A loop leucine of the target, the translesion DNA synthesis-associated protein ImuA from Alteromonas, lies within reach of all three CDRs of the starting nanobody. The surrounding site offers strand phenylalanines, a helical tryptophan and charged loops.

Target: MSALITHLKNKQLVWQASQQAQTAAAKIATGVAELDQALNGGFPKQGVVRINSVMGIGELKLCMPIIQQRQQDKRQLFVMAPPVQINAEMLIAHDIAIEQVFFVANDDKANQLWACEQCLKSGLCHTVLLWQSKLSLTQAKRLQVAAEQGDCLLLLFEYNSVAQPLPISLSMNLSREQDVLHINIAKQRGGWPVSDLTVKHTLNSIRQRYQTVAQPHTKNNIVALHAQR

Starting nanobody: DVQLVESGGGLVQPGGSLRLSCAASGDISGILGMGWYRQAPGKQRELVATITSNGVTKYADSVKGRFTISRDNAKNTVYLQMNSLRPEDTAVYYCNALRLDSEGNLGPYWGQGTLVTVSS

Co-folded model of the target and the binder:
Amino acid sequence: MSALITHLKNKQLVWQASQQAQTAAAKIATGVAELDQALNGGFPKQGVVRINSVMGIGELKLCMPIIQQRQQDKRQLFVMAPPVQINAEMLIAHDIAIEQVFFVANDDKANQLWACEQCLKSGLCHTVLLWQSKLSLTQAKRLQVAAEQGDCLLLLFEYNSVAQPLPISLSMNLSREQDVLHINIAKQRGGWPVSDLTVKHTLNSIRQRYQTVAQPHTKNNIVALHAQR
Amino acid sequence: DVQLVESGGGLVQPGGSLRLSCAASGDISGILGMGWYRQAPGKQRELVATITSNGVTKYADSVKGRFTISRDNAKNTVYLQMNSLRPEDTAVYYCNALRLDSEGNLGPYWGQGTLVTVSS
């Protein structure tokens, strides 16, 4: 094979390896076909995913298929500083194994970030949920590194935040008009930003119904009753 | 609180085996899981293997198929069986435990580390 053909193949192999890394990275489908296509398969298996929206537009519901798939590795789910009570019956309705769900009590934002980092890097969690806005670049980098160290996914819910580039795996802004979800992918590692993605996404009110009847269970994974009080 | 005592490190030839032990003592209620990290000279500490309190194991890709983590609940001890050792496995190995207390406070605990050297 001539040196020119070898050179062109080497150049293409570098390009193909970059594309294959983008498409071959472990991805977790959201179940929203247009979003999964724009994300080259869905959410990353590990790292930080930032989801910025107003509260209550289905931002958590959009992530339920992700959490359901992540729990297949049978590690733990950690829930930190939820803005509303999340109860066992809601999780059961989404096929979440509640015995491996832990709520971490923390009123202080710095302590929340510290606890989040510990859970992420522990290797014991498949997913961590955190509701906190306005992370610094340093804070976001620490969480991204911790998630990579522990092979863990952080779902970071921000409310009414301003756009800031963060050194994380995925950043999205969501808005909703009735059954239409508007998605801006501000950043994704191994891919390109995507503006103005519009998808049909129907909300069910099951989350609100279960929040009014929740009672924690008695297992060790329910020690986090403190986080709900 | 929780004390972690590691043992079993040492010098071994490539292809050899070692078994690390980590005994947990003190207030061990609420331990959600334990695991092993390692740090090679000049590198960041990296996850090697973990085991949850209900027995779920996870391994780094670099050690999968060669290392096995296990737990003896009666002794509150976690083991790392390291087979087919390679020079790149040379590191200080740290035991870790994650504990969530009854008030919902998170407390990671670390051992002092045990050196593993793989050299011909």

Numbering runs sequentially along each chain, without an antibody scheme. The leucine is target L124, the phenylalanines F78 and F102, and the tryptophan W114. All structures and verdicts here come from computation, not measurement. Mutations are always in the binder, and each mutant is compared with its parent, the best design so far.

## Mutant 1: L32Y+T52P+V56I

In CDR1, L32 rests against target F78 and F102, its backbone hydrogen-bonding to Q76. In CDR2, T52 grazes target Q76 and L124, and V56 leans on K74.

Predicted binding strength is far below the parent's, and no reliable pose emerges. Tyrosine may crowd the phenylalanines, or proline may distort CDR2, but their effects cannot be separated.

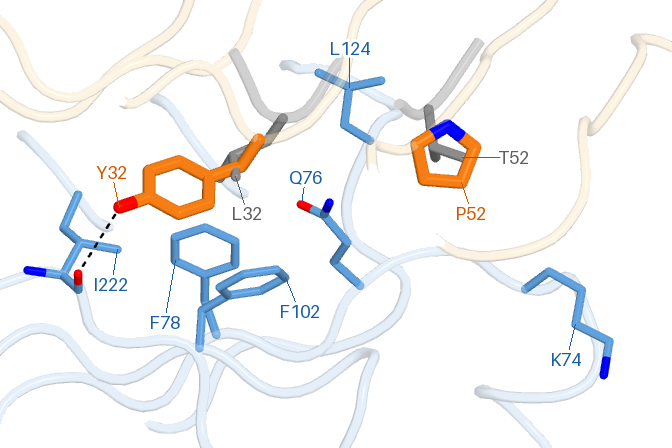
L32Y and T52P near target Q76, F78 and F102, with old side chains gray, new ones orange and target residues blue. Throughout, dashed lines are the polar contacts of just the one model drawn; the discussion ignores those that don't recur across predictions.

## Mutant 2: G33S+G104L

G33 brushes target L124, while G104 in CDR3 forms a backbone-to-backbone hydrogen bond with target A105.

The computed verdict is severe impairment, with no dependable binding geometry. Glycine permits tight approaches and unusual backbone angles, which either replacement might prevent.

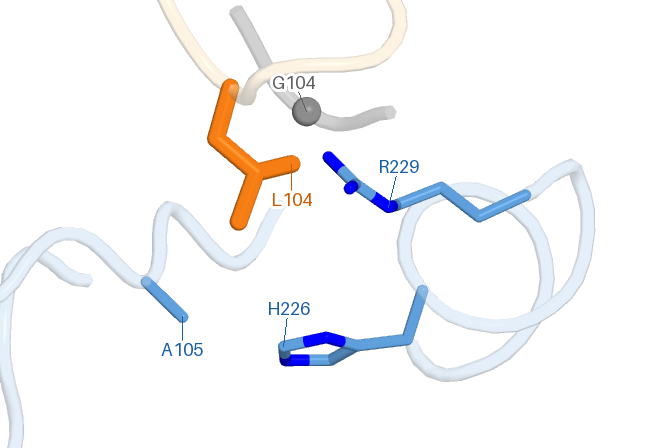
G104L with target A105, H226 and R229.

## Mutant 3: G33T+T52I

Both G33 and T52 lie lightly against target L124, and T52 also reaches Q76.

This mutant is expected to lose much of its affinity, and its placement is uncertain. Both mutations add bulk near the same leucine, where room may be scarce.

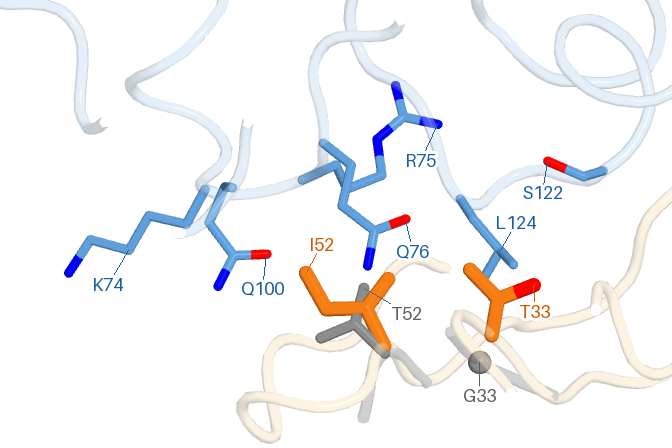
T52I and G33T laid onto the parent's pose, near target Q76, S122 and L124.

## Mutant 4: V56I+L98N+D101L

V56 meets target K74, and L98 in CDR3 sits against target L124. D101 has no lasting contact.

The mutant is predicted to bind far more loosely and finds no convincing pose. Asparagine would put a polar amide in place of a leucine-to-leucine contact, a plausible cost, although V56I has now appeared in two poor mutants.

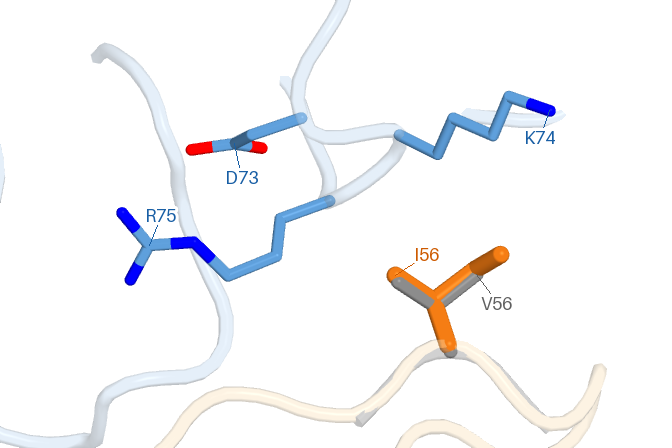
V56I laid onto the parent's pose, beside target D73, K74 and R75.

## Mutant 5: N96Q+L98G+P108E

In CDR3, N96 has no stable partner, L98 covers target L124, and P108 lies against target W114 and Q118.

Together these mutations sharply loosen modelled binding, leaving the complex unresolved. Glycine removes the side chain covering L124, and glutamate brings a charge to a tryptophan contact. Either could be responsible.

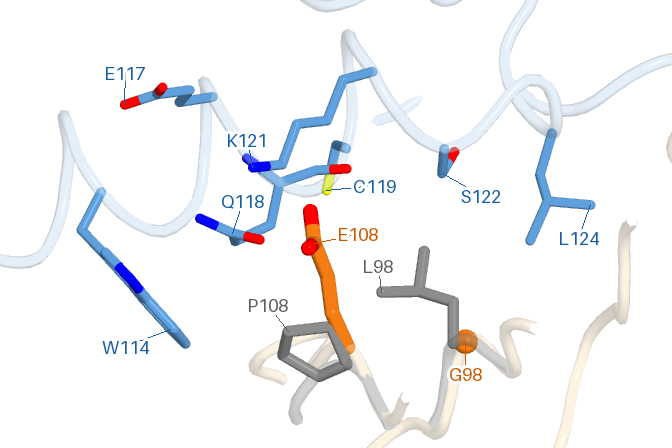
P108E and L98G laid onto the parent's pose, near target W114, Q118 and L124.

## Mutant 6: L32V+S102V+G104N

L32 contacts target F78, F102 and Q76. Binder S102 has no regular partner, and G104 pairs with the backbone of target A105.

Predicted binding strength is higher than the parent's, so all three mutations are carried forward. V32 keeps both phenylalanine contacts but loses the Q76 hydrogen bond, while T52 settles against Q76. Binder V102 grazes target N221, and N104 lightly meets target F103, V104, A105 and I222. A compact aliphatic residue seems sufficient at 32, though these contacts do not clearly explain the gain.

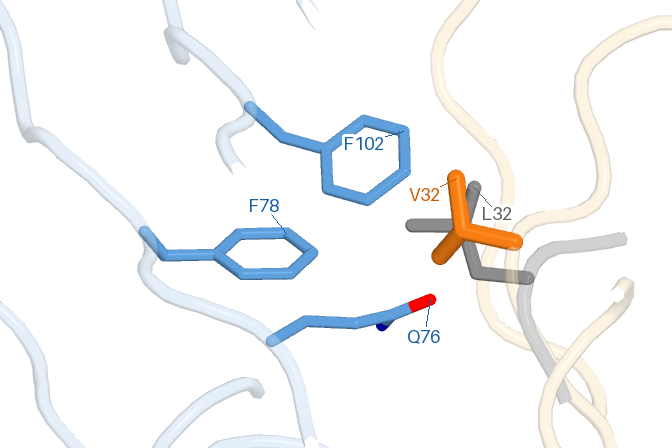
L32V beside target Q76, F78 and F102.

## Mutant 7: T50D+I51T+N105D

In CDR2, T50 hydrogen-bonds to the backbone of target G123 and nestles against G123 and L124. I51 skims L124, and binder N105 skims target N106.

The predicted verdict is major impairment, without a trustworthy pose. Aspartate at 50 is a reasonable suspect, since a carboxylate is costly to bury beside leucine and cannot donate a hydrogen bond as threonine can.

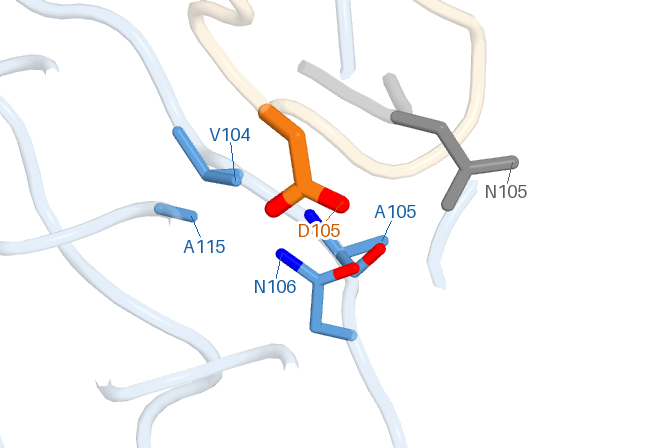
N105D laid onto the parent's pose, near target V104, A105 and N106.

## Mutant 8: T52V+E103L+N104I

T52 now rests on target Q76. Binder E103 brushes target A105, and N104 lies loosely along target F103 to A105 and I222.

A large loss of affinity is predicted, and no pose is well supported. Every mutation trades a polar group for hydrocarbon, which may suit neither the glutamine nor the nearby target backbone.

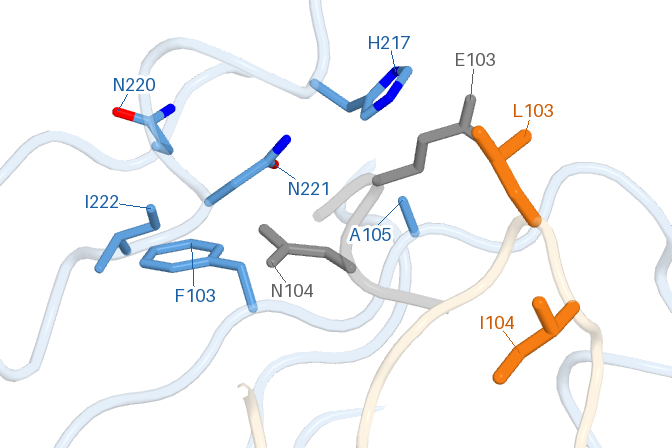
E103L and N104I laid onto the parent's pose, near target F103, A105 and I222.

## Mutant 9: I51F+V56A+N104V

I51 has a marginal contact with target L124, V56 lies against K74, and N104 remains near target F103 to A105.

The mutant is modelled as binding much more loosely, with no settled orientation. Leucine, isoleucine and valine at 104 have all accompanied large losses, suggesting that branched hydrocarbon fits poorly there. The bulkier F51 or shorter A56 could also contribute.

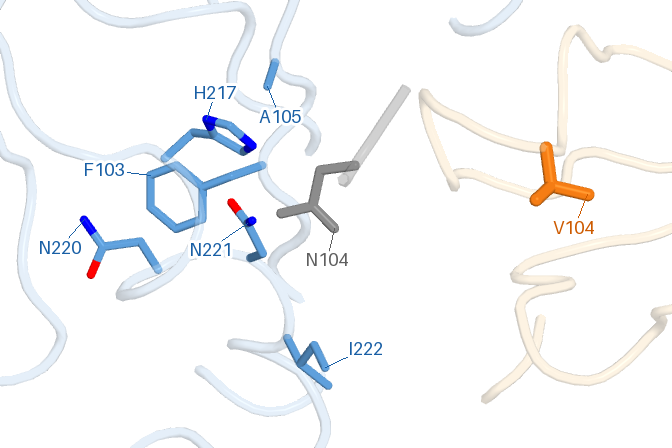
N104V laid onto the parent's pose, near target F103, A105 and I222.

## Mutant 10: I51T+L106V

I51 sits at the fringe of target L124, while L106 in CDR3 spans the helical target residues A115 and C119.

These mutations loosen predicted binding, and the parent is retained. T51 still grazes L124, but V106 touches only A115, so valine is probably too short to reach C119. Because a pose survives, I51T alone is unlikely to explain mutant 7.

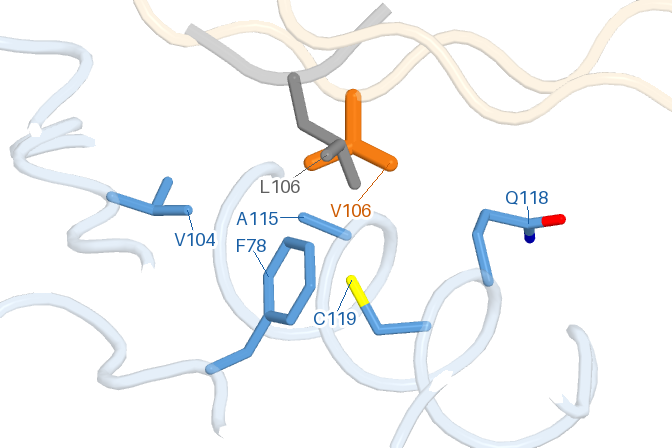
L106V beside target A115, Q118 and C119.

## Mutant 11: S53F+K58H

In CDR2, S53 just reaches target Q76. K58 contacts target R75 and D151, forming a salt bridge with the aspartate but bringing its positive charge close to the arginine.

Binding strength is predicted to exceed the parent's, and both mutations are kept. F53 meets target F102. H58 still contacts R75 and D151, with a hydrogen bond replacing the salt bridge, and framework L47 gains contact with target G123. The gain could reflect the aromatic pairing, relief of repulsion by a largely neutral histidine, or both.

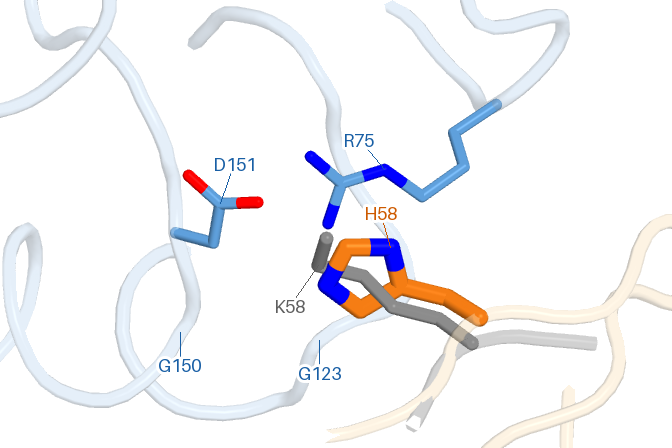
K58H with target R75, G123 and D151.

## Mutant 12: T50I+L98A

T50 holds the backbone of target G123 and adjoins L124. L98 lies against target C119 and L124.

The computed verdict is heavy impairment, and the binder cannot be placed with confidence. Isoleucine lacks threonine's hydroxyl, and alanine lacks leucine's reach. Every replacement at either position has accompanied a large loss, so both original residues probably matter, though neither is tested alone.

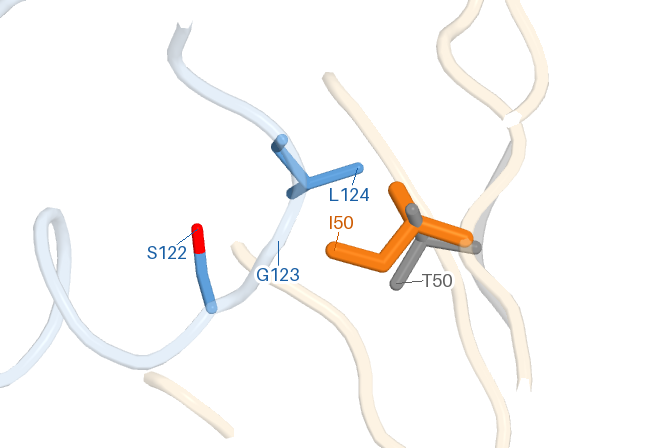
T50I laid onto the parent's pose, beside target S122, G123 and L124.

## Mutant 13: M34I+N54Q+P108S

M34 in CDR1 brushes target L124, N54 in CDR2 brushes Q100, and P108 rests against W114 and Q118.

This mutant is expected to gain affinity and becomes the parent. I34 remains peripheral, Q54 hydrogen-bonds to the backbone of target E99, and S108 retains only the W114 contact. Binder T52 gains contact with target L124 and H58 with G123, while L47 shifts from G123 to S122, which Y37 leaves. Glutamine's extra reach may help, but so may this broader resettling.

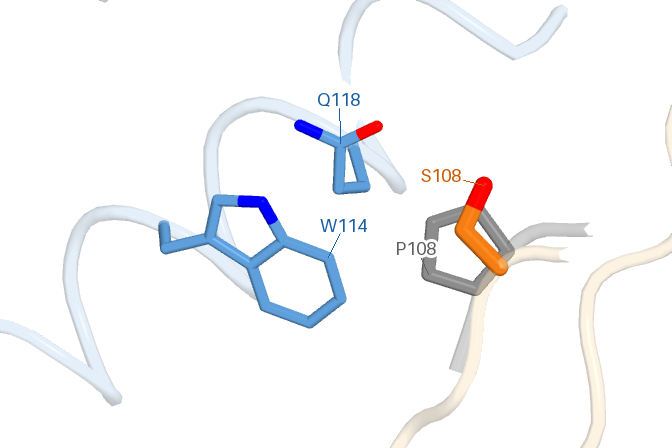
P108S beside target W114 and Q118.

## Mutant 14: G33N+N104G

G33 lies lightly against target L124. N104 by now hydrogen-bonds to the backbone of target F103, besides pairing backbone to backbone with A105.

The mutant is predicted to bind more loosely, so the parent stands. G104 keeps the A105 bond but loses the one to F103. N33 and V32 press against target L124, while V32 loses F78 and T50 loses both its G123 hydrogen bond and its L124 contact. A side chain at 33 may displace its neighbors, consistent with the serine and threonine mutants, although the lost F103 bond could also count.

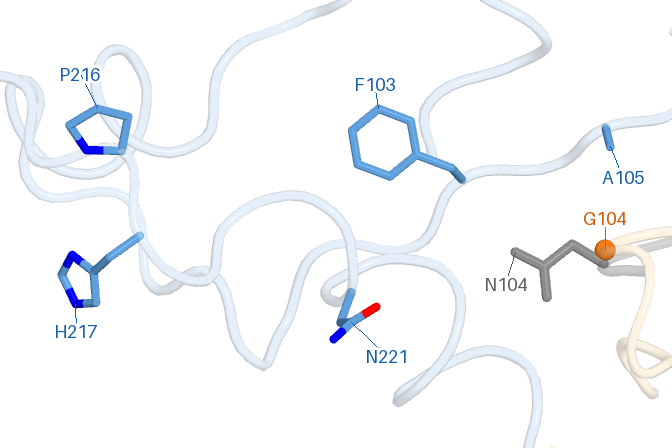
N104G near target F103 and A105.

## What the target wants

The best design is mutant 13, which carries L32V+M34I+S53F+N54Q+K58H+S102V+G104N+P108S. It has a confidently modelled interface and is predicted to bind far better than the start.

Final nanobody: DVQLVESGGGLVQPGGSLRLSCAASGDISGIVGIGWYRQAPGKQRELVATITFQGVTHYADSVKGRFTISRDNAKNTVYLQMNSLRPEDTAVYYCNALRLDVENNLGSYWGQGTLVTVSS

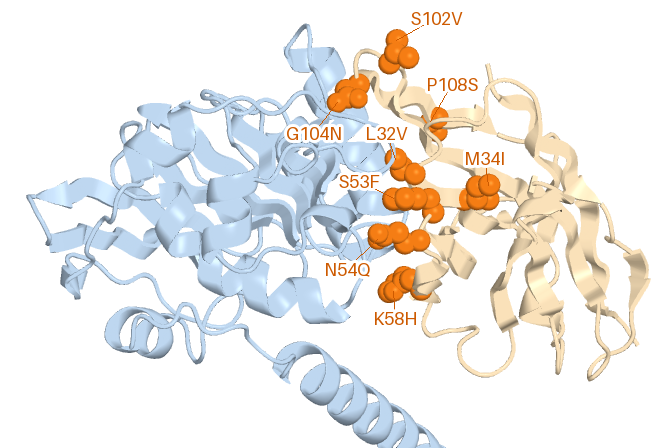
The final complex, with the target pale blue, the binder pale orange and side chains that differ from the start as orange spheres.

The predictions favor a close fit around target G123 and L124: threonine at binder 50 for its backbone hydrogen bond, leucine at 98, threonine at 52 beside Q76, and glycine at 33. Target F102 takes nonpolar partners, namely V32, F53 and L100, with V32 also covering F78. The helix from W114 to C119 suits a full-length leucine at 106 and accepts serine at 108.

Elsewhere, the favored design bonds to target backbone through amides, with Q54 reaching E99 and N104 reaching F103. Valine at 56 lies against target K74 and R75, and histidine at 58 fits between the opposite charges of R75 and D151.

The predictions discourage side chains at 33, replacing either threonine, shortening 98 or 106, and branched hydrocarbon at 104. Tyrosine at 32, glutamate at 108 and changes at 51 or 56 also appear only in weaker mutants. Since every mutant combines mutations, each preference remains an inference.